The binder covered a surface of the bacterial Smr domain-containing protein where a helix runs beside a strand, presenting a nonpolar patch bordered by basic side chains and loops. All structures and outcomes described here were computed, and none came from an assay.

Target sequence: MPHFEDVNADKLRGSLGVTDAESVLDLRETNRPTAEASLKEMIERSRFSRGKTVAIRLAPPPEGGGETLFQPVGRMLLEAKRKGFVDRLHPLPAGDGLGFYVALAGKPQREAE

Starting minibinder: LKKLVKRARKLRKKVKAKKKAGGKSIAEVLGPKEQKEFFDILFALAEKTKSFALRGKAAFLKELIDDPEGAEVLINIMEEALELA

In silico complex, binder last:
């Protein structure tokens, strides 16, 4: 995580990066169907354990621009967040490459009734 | 570019103040006109810095208008944009 020391000893909290996550899901050499399957599996498996934090790494844009997996992966993760499977979803900072920081909610909690 | 950066800093300051006052989503910290201005500025910065990654993050941020992490993510992306500029 990048850190700054300000003149008055204030510390800037940087964005959530790869070193802030407990593990990495590396999708940099995957095609879209494989990446989507890996994400679905990650979310499904998370339902059997405590909440964990994962950095999702994606291939950078090709030379001259073009499509990446950022949009489709981001949409899948945001949908999971809206369903309660993901608690936090942030793009990785520029220094960590293209991807997302993800906090998985983990095992479903039974709501008090 | 300097005018874009100046406008971006003004918006960032406003967003930080609104977030401190309790705003969480982008919709809570920026009105419709300010949202348009913010995204126009952010995409322009991505274009001028030739950052396809920043452009992708700007597009993703548009999906977060009502998300309770939206203001925090907006600030982080804006900080990144200003650092590139």
């Amino acid at each position: 995580m990048p850190h700054f020391e300000d003149v008055n000893a204030d510390k800037l909290r940087g964005s959530l990066g790869v070193t802030d996550a407990e593990s990495v899901l590396d999708l940099r050499e995957t095609n879209r169907p494989t990446a989507e399957a890996s994400l679905k599996e990650m979310i499904e498996r998370s339902r059997f354990s405590r909440g964990k934090t994962v950095a999702i790494r994606l291939a950078p844009p090709p030379e001259g621009g073009g499509e990446t997996l950022f949009q489709p992966v981001g949409r899948m993760l945001l949908e999971a967040k809206r369903k309660g499977f993901v608690d936090r979803l942030h793009p990785l900072p520029a220094g960590d490459g293209l991807g997302f920081y993800v906090a998985l909610a983990g095992k479903p909690q039974r709501e008090a009734e | 570019l300097k005018k874009l950066v100046k406008r971006a800093r003004k918006l960032r300051k406003k967003v930080k103040a609104k977030k401190k006052a309790g705003g969480k989503s982008i919709a809570e910290v920026l009105g419709p006109k300010e949202q348009k201005e913010f995204f126009d500025i952010l995409f322009a910065l991505a274009e001028k810095t030739k950052s396809f990654a920043l452009r992708g993050k700007a597009a993703f941020l548009k999906e977060l208008i009502d998300d309770p992490e939206g203001a925090e993510v907006l600030i982080n992306i804006m900080e990144e944009a200003l650092e590139l500029a």

The 85-residue binder met this surface mainly through helices 3 and 4 and their connecting loop. Each mutant was made from the best design so far, called the parent sequence. Residues are the binder's unless assigned to the target.

## Mutant 1

A53R+F60Y+E63M+D67A altered helix 3 and the loop. A53 had grazed target P61 and L98, F60 had nestled among target F70, G74, L89, P91 and F100, E63's backbone had hydrogen-bonded to target R82, and D67 had paired with target K81. The edits may have rendered the binder far less potent. No reliable pose emerged, leaving the cause unresolved.

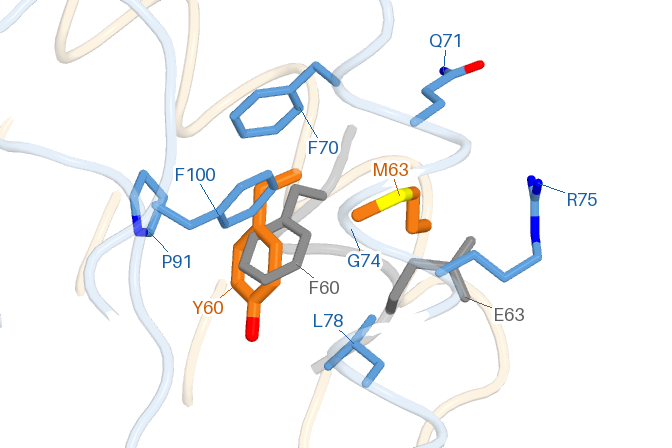
F60Y+E63M near target F70, R75 and P91, with old side chains gray, new ones orange and target residues blue. The close-ups each come from a single predicted structure, whose polar contacts are dashed; a bond that most other predictions lack is treated as absent in the text.

## Mutant 2

A53P+E63D+E69Q+V73L reached into helix 4. E69 had formed salt bridges with target K81 and R88 and hydrogen bonds with target H90 and the L89 backbone, while V73 had touched target H90 and P91. The edits appeared to impair predicted binding severely. Q69 kept the hydrogen bonds but neither salt bridge, and L73 lost target P91. These losses, perhaps with proline straining helix 3, seemingly outweighed D63's pairing with target R75.

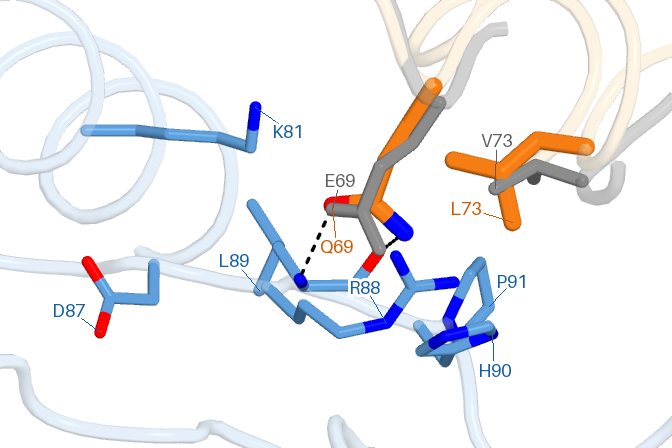
E69Q+V73L beside target K81, R88, H90 and P91.

## Mutant 3

L64V+I77E replaced a loop leucine resting on target L78 and a helix 4 isoleucine grazing target P91. Predicted binding went down sharply. The pose shifted, and V64 only brushed target L78 and L89. Valine may have been too short, or E77's charge unwelcome beside target L92.

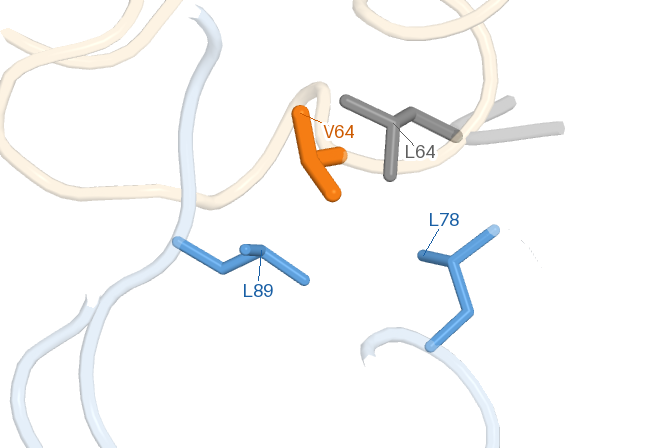
L64V beside target L78 and L89.

## Mutant 4

F52Q+K57N+E63P+E69F changed E69 and three helix 3 residues. F52 had lain against target P61, G64 and G65, and K57 against target F70 and P91, with a hydrogen bond to the target's L92 backbone. Versus the parent sequence, this was predicted to be much the weaker binder. It could not be placed with confidence, and either lost contacts or a proline-distorted helix could have been responsible.

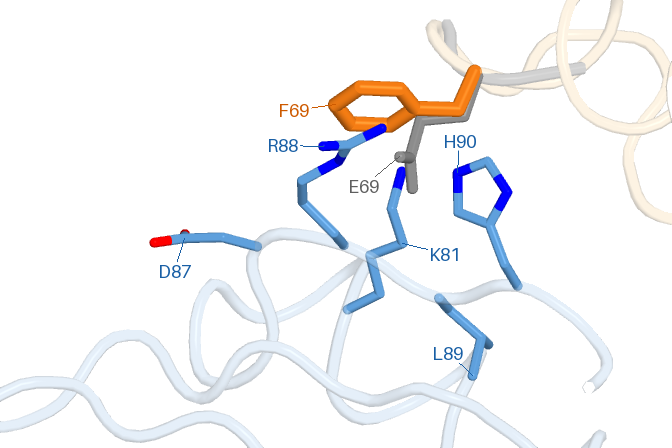
E69F, laid onto the parent sequence's pose, near target K81, R88 and H90.

## Mutant 5

A53I+F60H+L64Q+E80A made the nonpolar contacts F60 and L64 polar, enlarged A53, and trimmed E80, which had touched target A94 from helix 4. Afterwards, the binder was expected to hold on far more loosely. No dependable pose was found, although polar groups would plausibly resist burial against the nonpolar patch.

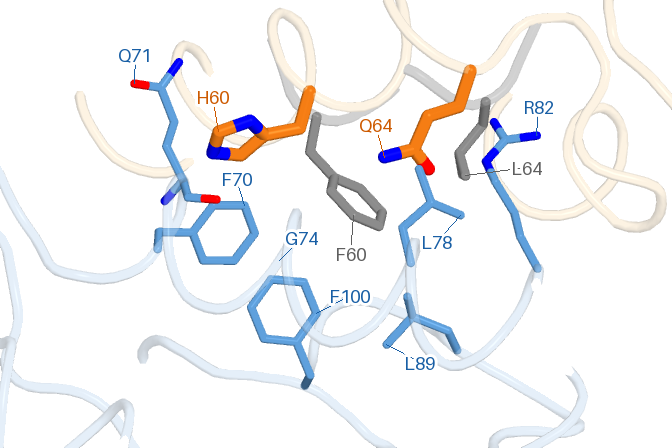
F60H+L64Q, laid onto the parent sequence's pose, near target F70, L78 and F100.

## Mutant 6

F60I+E63V+D67E+E72V changed the central ring and three acids, including helix 4's E72, which had paired with target R88 and touched target H90. The predictions suggested a far less potent binder. The pose moved, I60 lost target L89, and V72 lay against target D10, K11 and G14. E67 kept its salt bridge, so losing the ring or E72's charge may have mattered more.

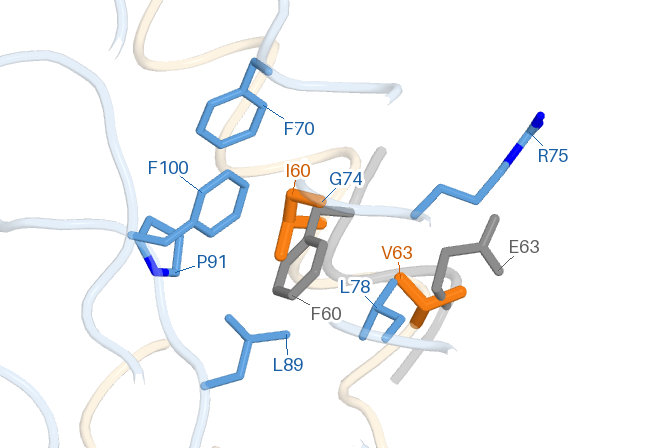
F60I+E63V among target F70, L78, L89 and F100.

## Mutant 7

A53W+L64M+E69T+N76H enlarged A53, exchanged target L78's partner, removed E69's charge and replaced helix 4's N76, which had touched target S15. The edits appeared to impair modelled binding. W53 reached target A94, G97 and L98, M64 retained target L78, and H76 hydrogen-bonded to target H90. T69 merely grazed target K81, a loss that probably outweighed those gains.

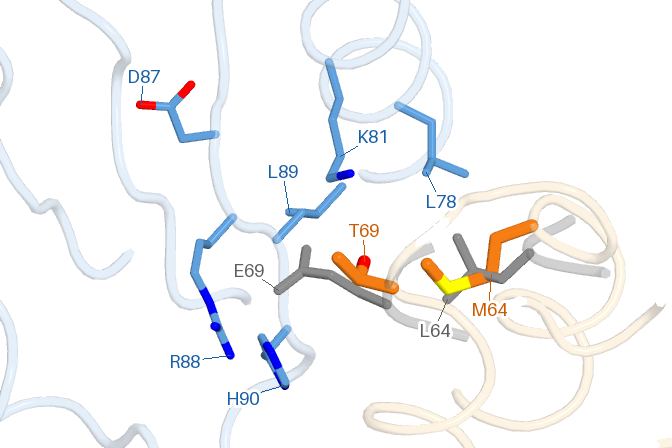
E69T+L64M near target L78, K81 and R88.

## Mutant 8

F52N+D67E+E69Q+E80S altered both acidic partners of target K81 and the outlying contacts around target P61 and A94. Computed binding fell steeply. Without a credible pose, neutralizing E69 was only one possible explanation.

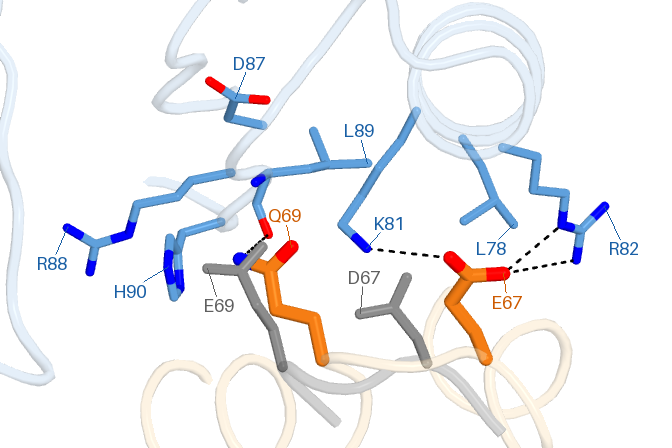
E69Q+D67E near target K81, R82 and R88.

## Mutant 9

F60L+E63A replaced the ring on the nonpolar patch and the acid whose backbone had bonded to target R82. The mutant was predicted to be a much weaker binder than the parent sequence. Both new residues touched target L78, but L60 lost target G74 and L89, and E69 lost its bonds to target K81 and L89. Leucine may have fitted the patch poorly, unsettling the neighbouring polar contacts.

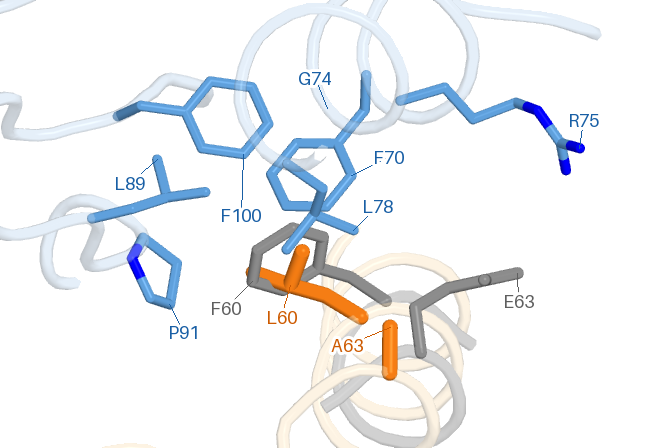
F60L+E63A among target F70, G74, L78 and L89.

## Mutant 10

A53E+E79N changed the alanine skimming target P61 and L98 and a helix 4 glutamate with no lasting target contact. After these edits, the binder was predicted to hold on more tightly, and it became the parent sequence. E53 settled against target P61, while N79 stayed clear of the target. The longer side chain plausibly helped, although neither edit was tested alone.

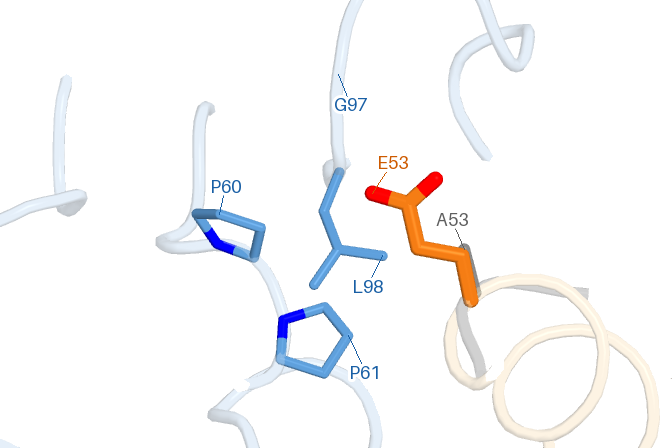
A53E beside target P60, P61, G97 and L98.

## Mutant 11

F52Y+E69R added a hydroxyl to the ring beside target P61 and reversed the charge facing target K81 and R88. The edits may have left the binder far less potent, according to the prediction. Y52 retained only target G65, and R69 lay near target R13 and R88, where repulsion probably replaced attraction.

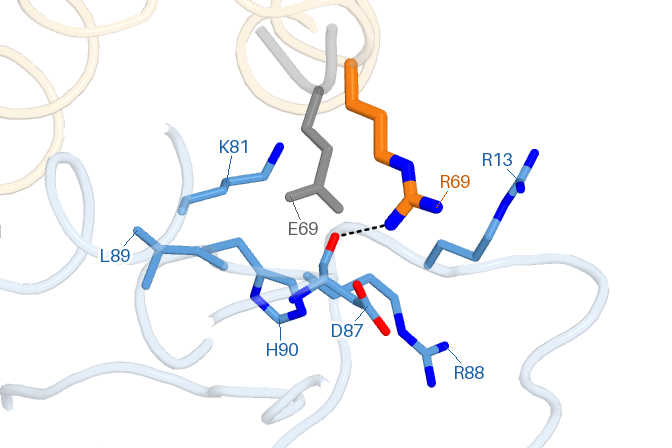
E69R near target R13, K81, D87 and R88.

## Mutant 12

K16R+F52G+G56E+E63D combined a helix 1 edit outside the interface with three in helix 3. F52 had covered the target's P61 loop, G56 had grazed target F70 and Q71, and E63 had paired with target R75 in this parent sequence. The edits appeared to improve predicted binding, and all were carried forward. E56 hydrogen-bonded to target T68 and Q71 and leaned on target F70, while E53 reached target L98. Filling the space beside the former G56 may have outweighed the faded contacts at positions 52 and 63.

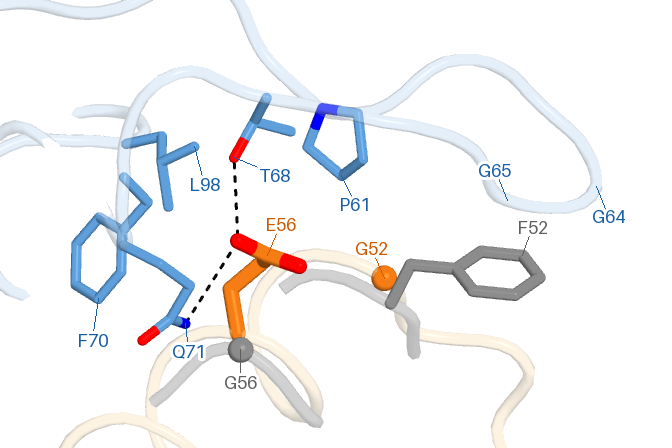
G56E+F52G near target P61, T68, F70 and Q71.

## Mutant 13

G52A+E53Q+E72Q+E80V enlarged the glycine near target P61 and neutralized three acids. E53 had touched target P61 and L98, E72 had paired with target R88, and E80 had hydrogen-bonded to the target's A94 backbone. Predicted binding went down. That salt bridge and hydrogen bond both disappeared, probably costing more than K57 gained by bonding to the target's backbone at P93 and G97.

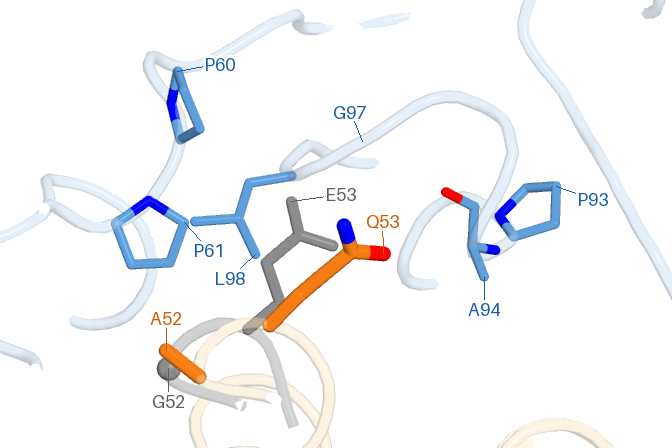
E53Q+G52A near target P61, G97 and L98.

## Mutant 14

K19Y+P32E changed residues in helices 1 and 2 that had lacked persistent target contacts. The mutant was modelled as about an equally good binder, and the parent sequence was retained. Neither new residue engaged the target, which likely explained the indifference.

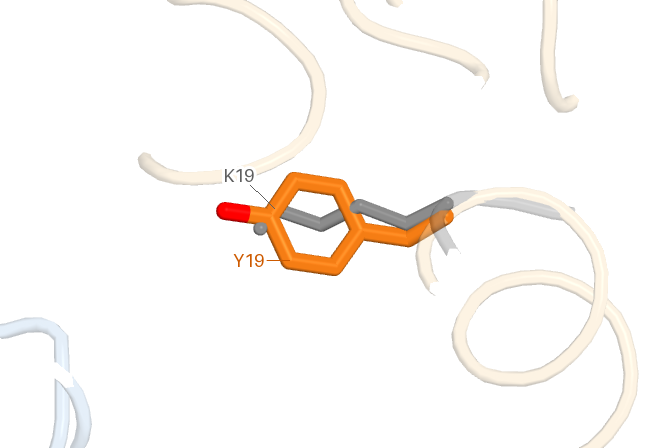
K19Y, with no target residue close enough to be drawn.

## Mutant 15

E56D+F60L+L64M+E80P altered the partners of target T68, F100, L78 and A94, respectively. Afterwards, the binder was expected to grip far more loosely. D56 kept target Q71 but lost target T68, L60 lost target G74 and F100, and P80 disengaged, while M64 preserved its contact. Reduced reach at positions 56 and 60 probably contributed, and proline may have disturbed helix 4.

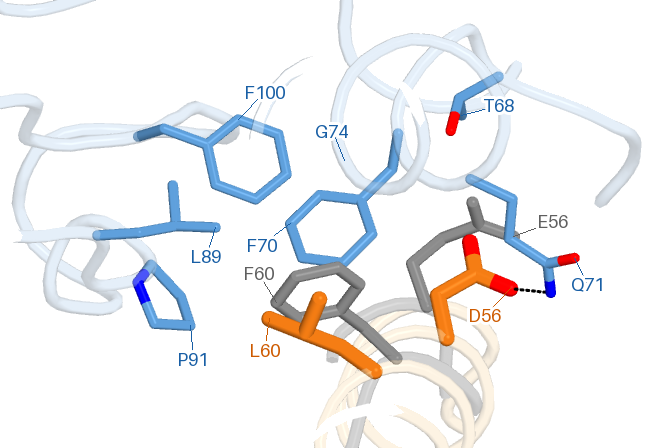
F60L+E56D among target T68, F70, Q71 and F100.

## Mutant 16

E53P+E56N+F60Y+N76S changed the partners of target P61, T68 and F100, and an asparagine grazing target S15 and H90. The predictions suggested a less potent binder. Y60 kept the ring's contacts and added target L78. N56 bonded to target G66 and T68 but lost target Q71, P53 lost target L98, and E80 lost its hydrogen bond. These losses may have mattered more than the added hydroxyl.

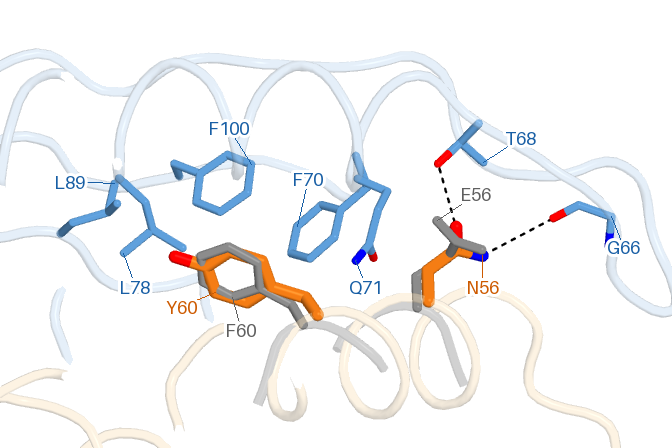
F60Y+E56N among target G66, T68, Q71 and L78.

## Mutant 17

E56L+E69S removed the acids that had bonded to target T68 and Q71 and bridged target K81 and R88. The edits appeared to impair computed binding. L56 lay against target P61, T68, F70 and L98, whereas S69 scarcely reached the target. The added nonpolar contact apparently could not replace the lost hydrogen bonds and salt bridges.

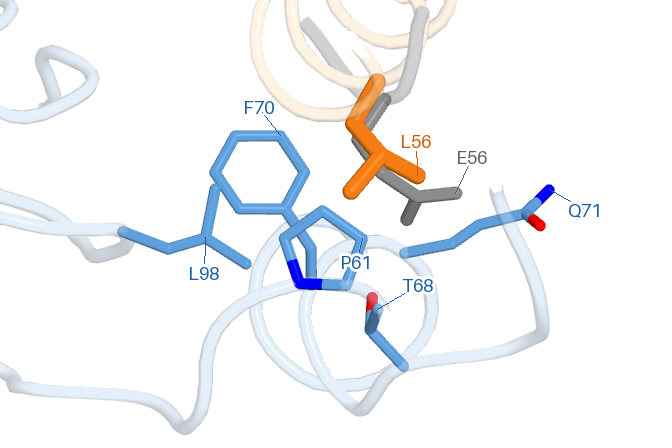
E56L among target P61, T68, F70 and L98.

## The resulting interface

The best design was mutant 12, which carried K16R+F52G+A53E+G56E+E63D+E79N relative to the start and had a confidently predicted interface.

Final sequence: LKKLVKRARKLRKKVRAKKKAGGKSIAEVLGPKEQKEFFDILFALAEKTKSGELREKAAFLKDLIDDPEGAEVLINIMNEALELA

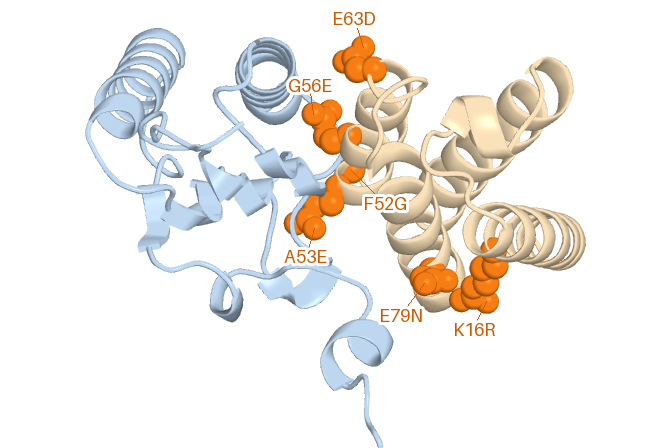
The final complex, with the target pale blue, the binder pale orange and side chains that differ from the start as orange spheres.

The predictions favored a nonpolar centre, with phenylalanine at position 60 against target F70, G74, P91 and F100, flanked by L64, V73 and the long side chain of K57. Around it they favored acids: D67, E69 and E72 facing target K81 and R88, E56 hydrogen-bonding to target T68 and Q71, and E53 and E80 reaching the target's loops. The ring at position 52 was dispensable, at least alongside E56.

The edits to avoid were those that removed or reversed the charge at position 69, made position 60 aliphatic, or put proline into the contacting helices. Every such mutant was predicted to bind less well, although each carried several edits, so the individual preferences remained inferences.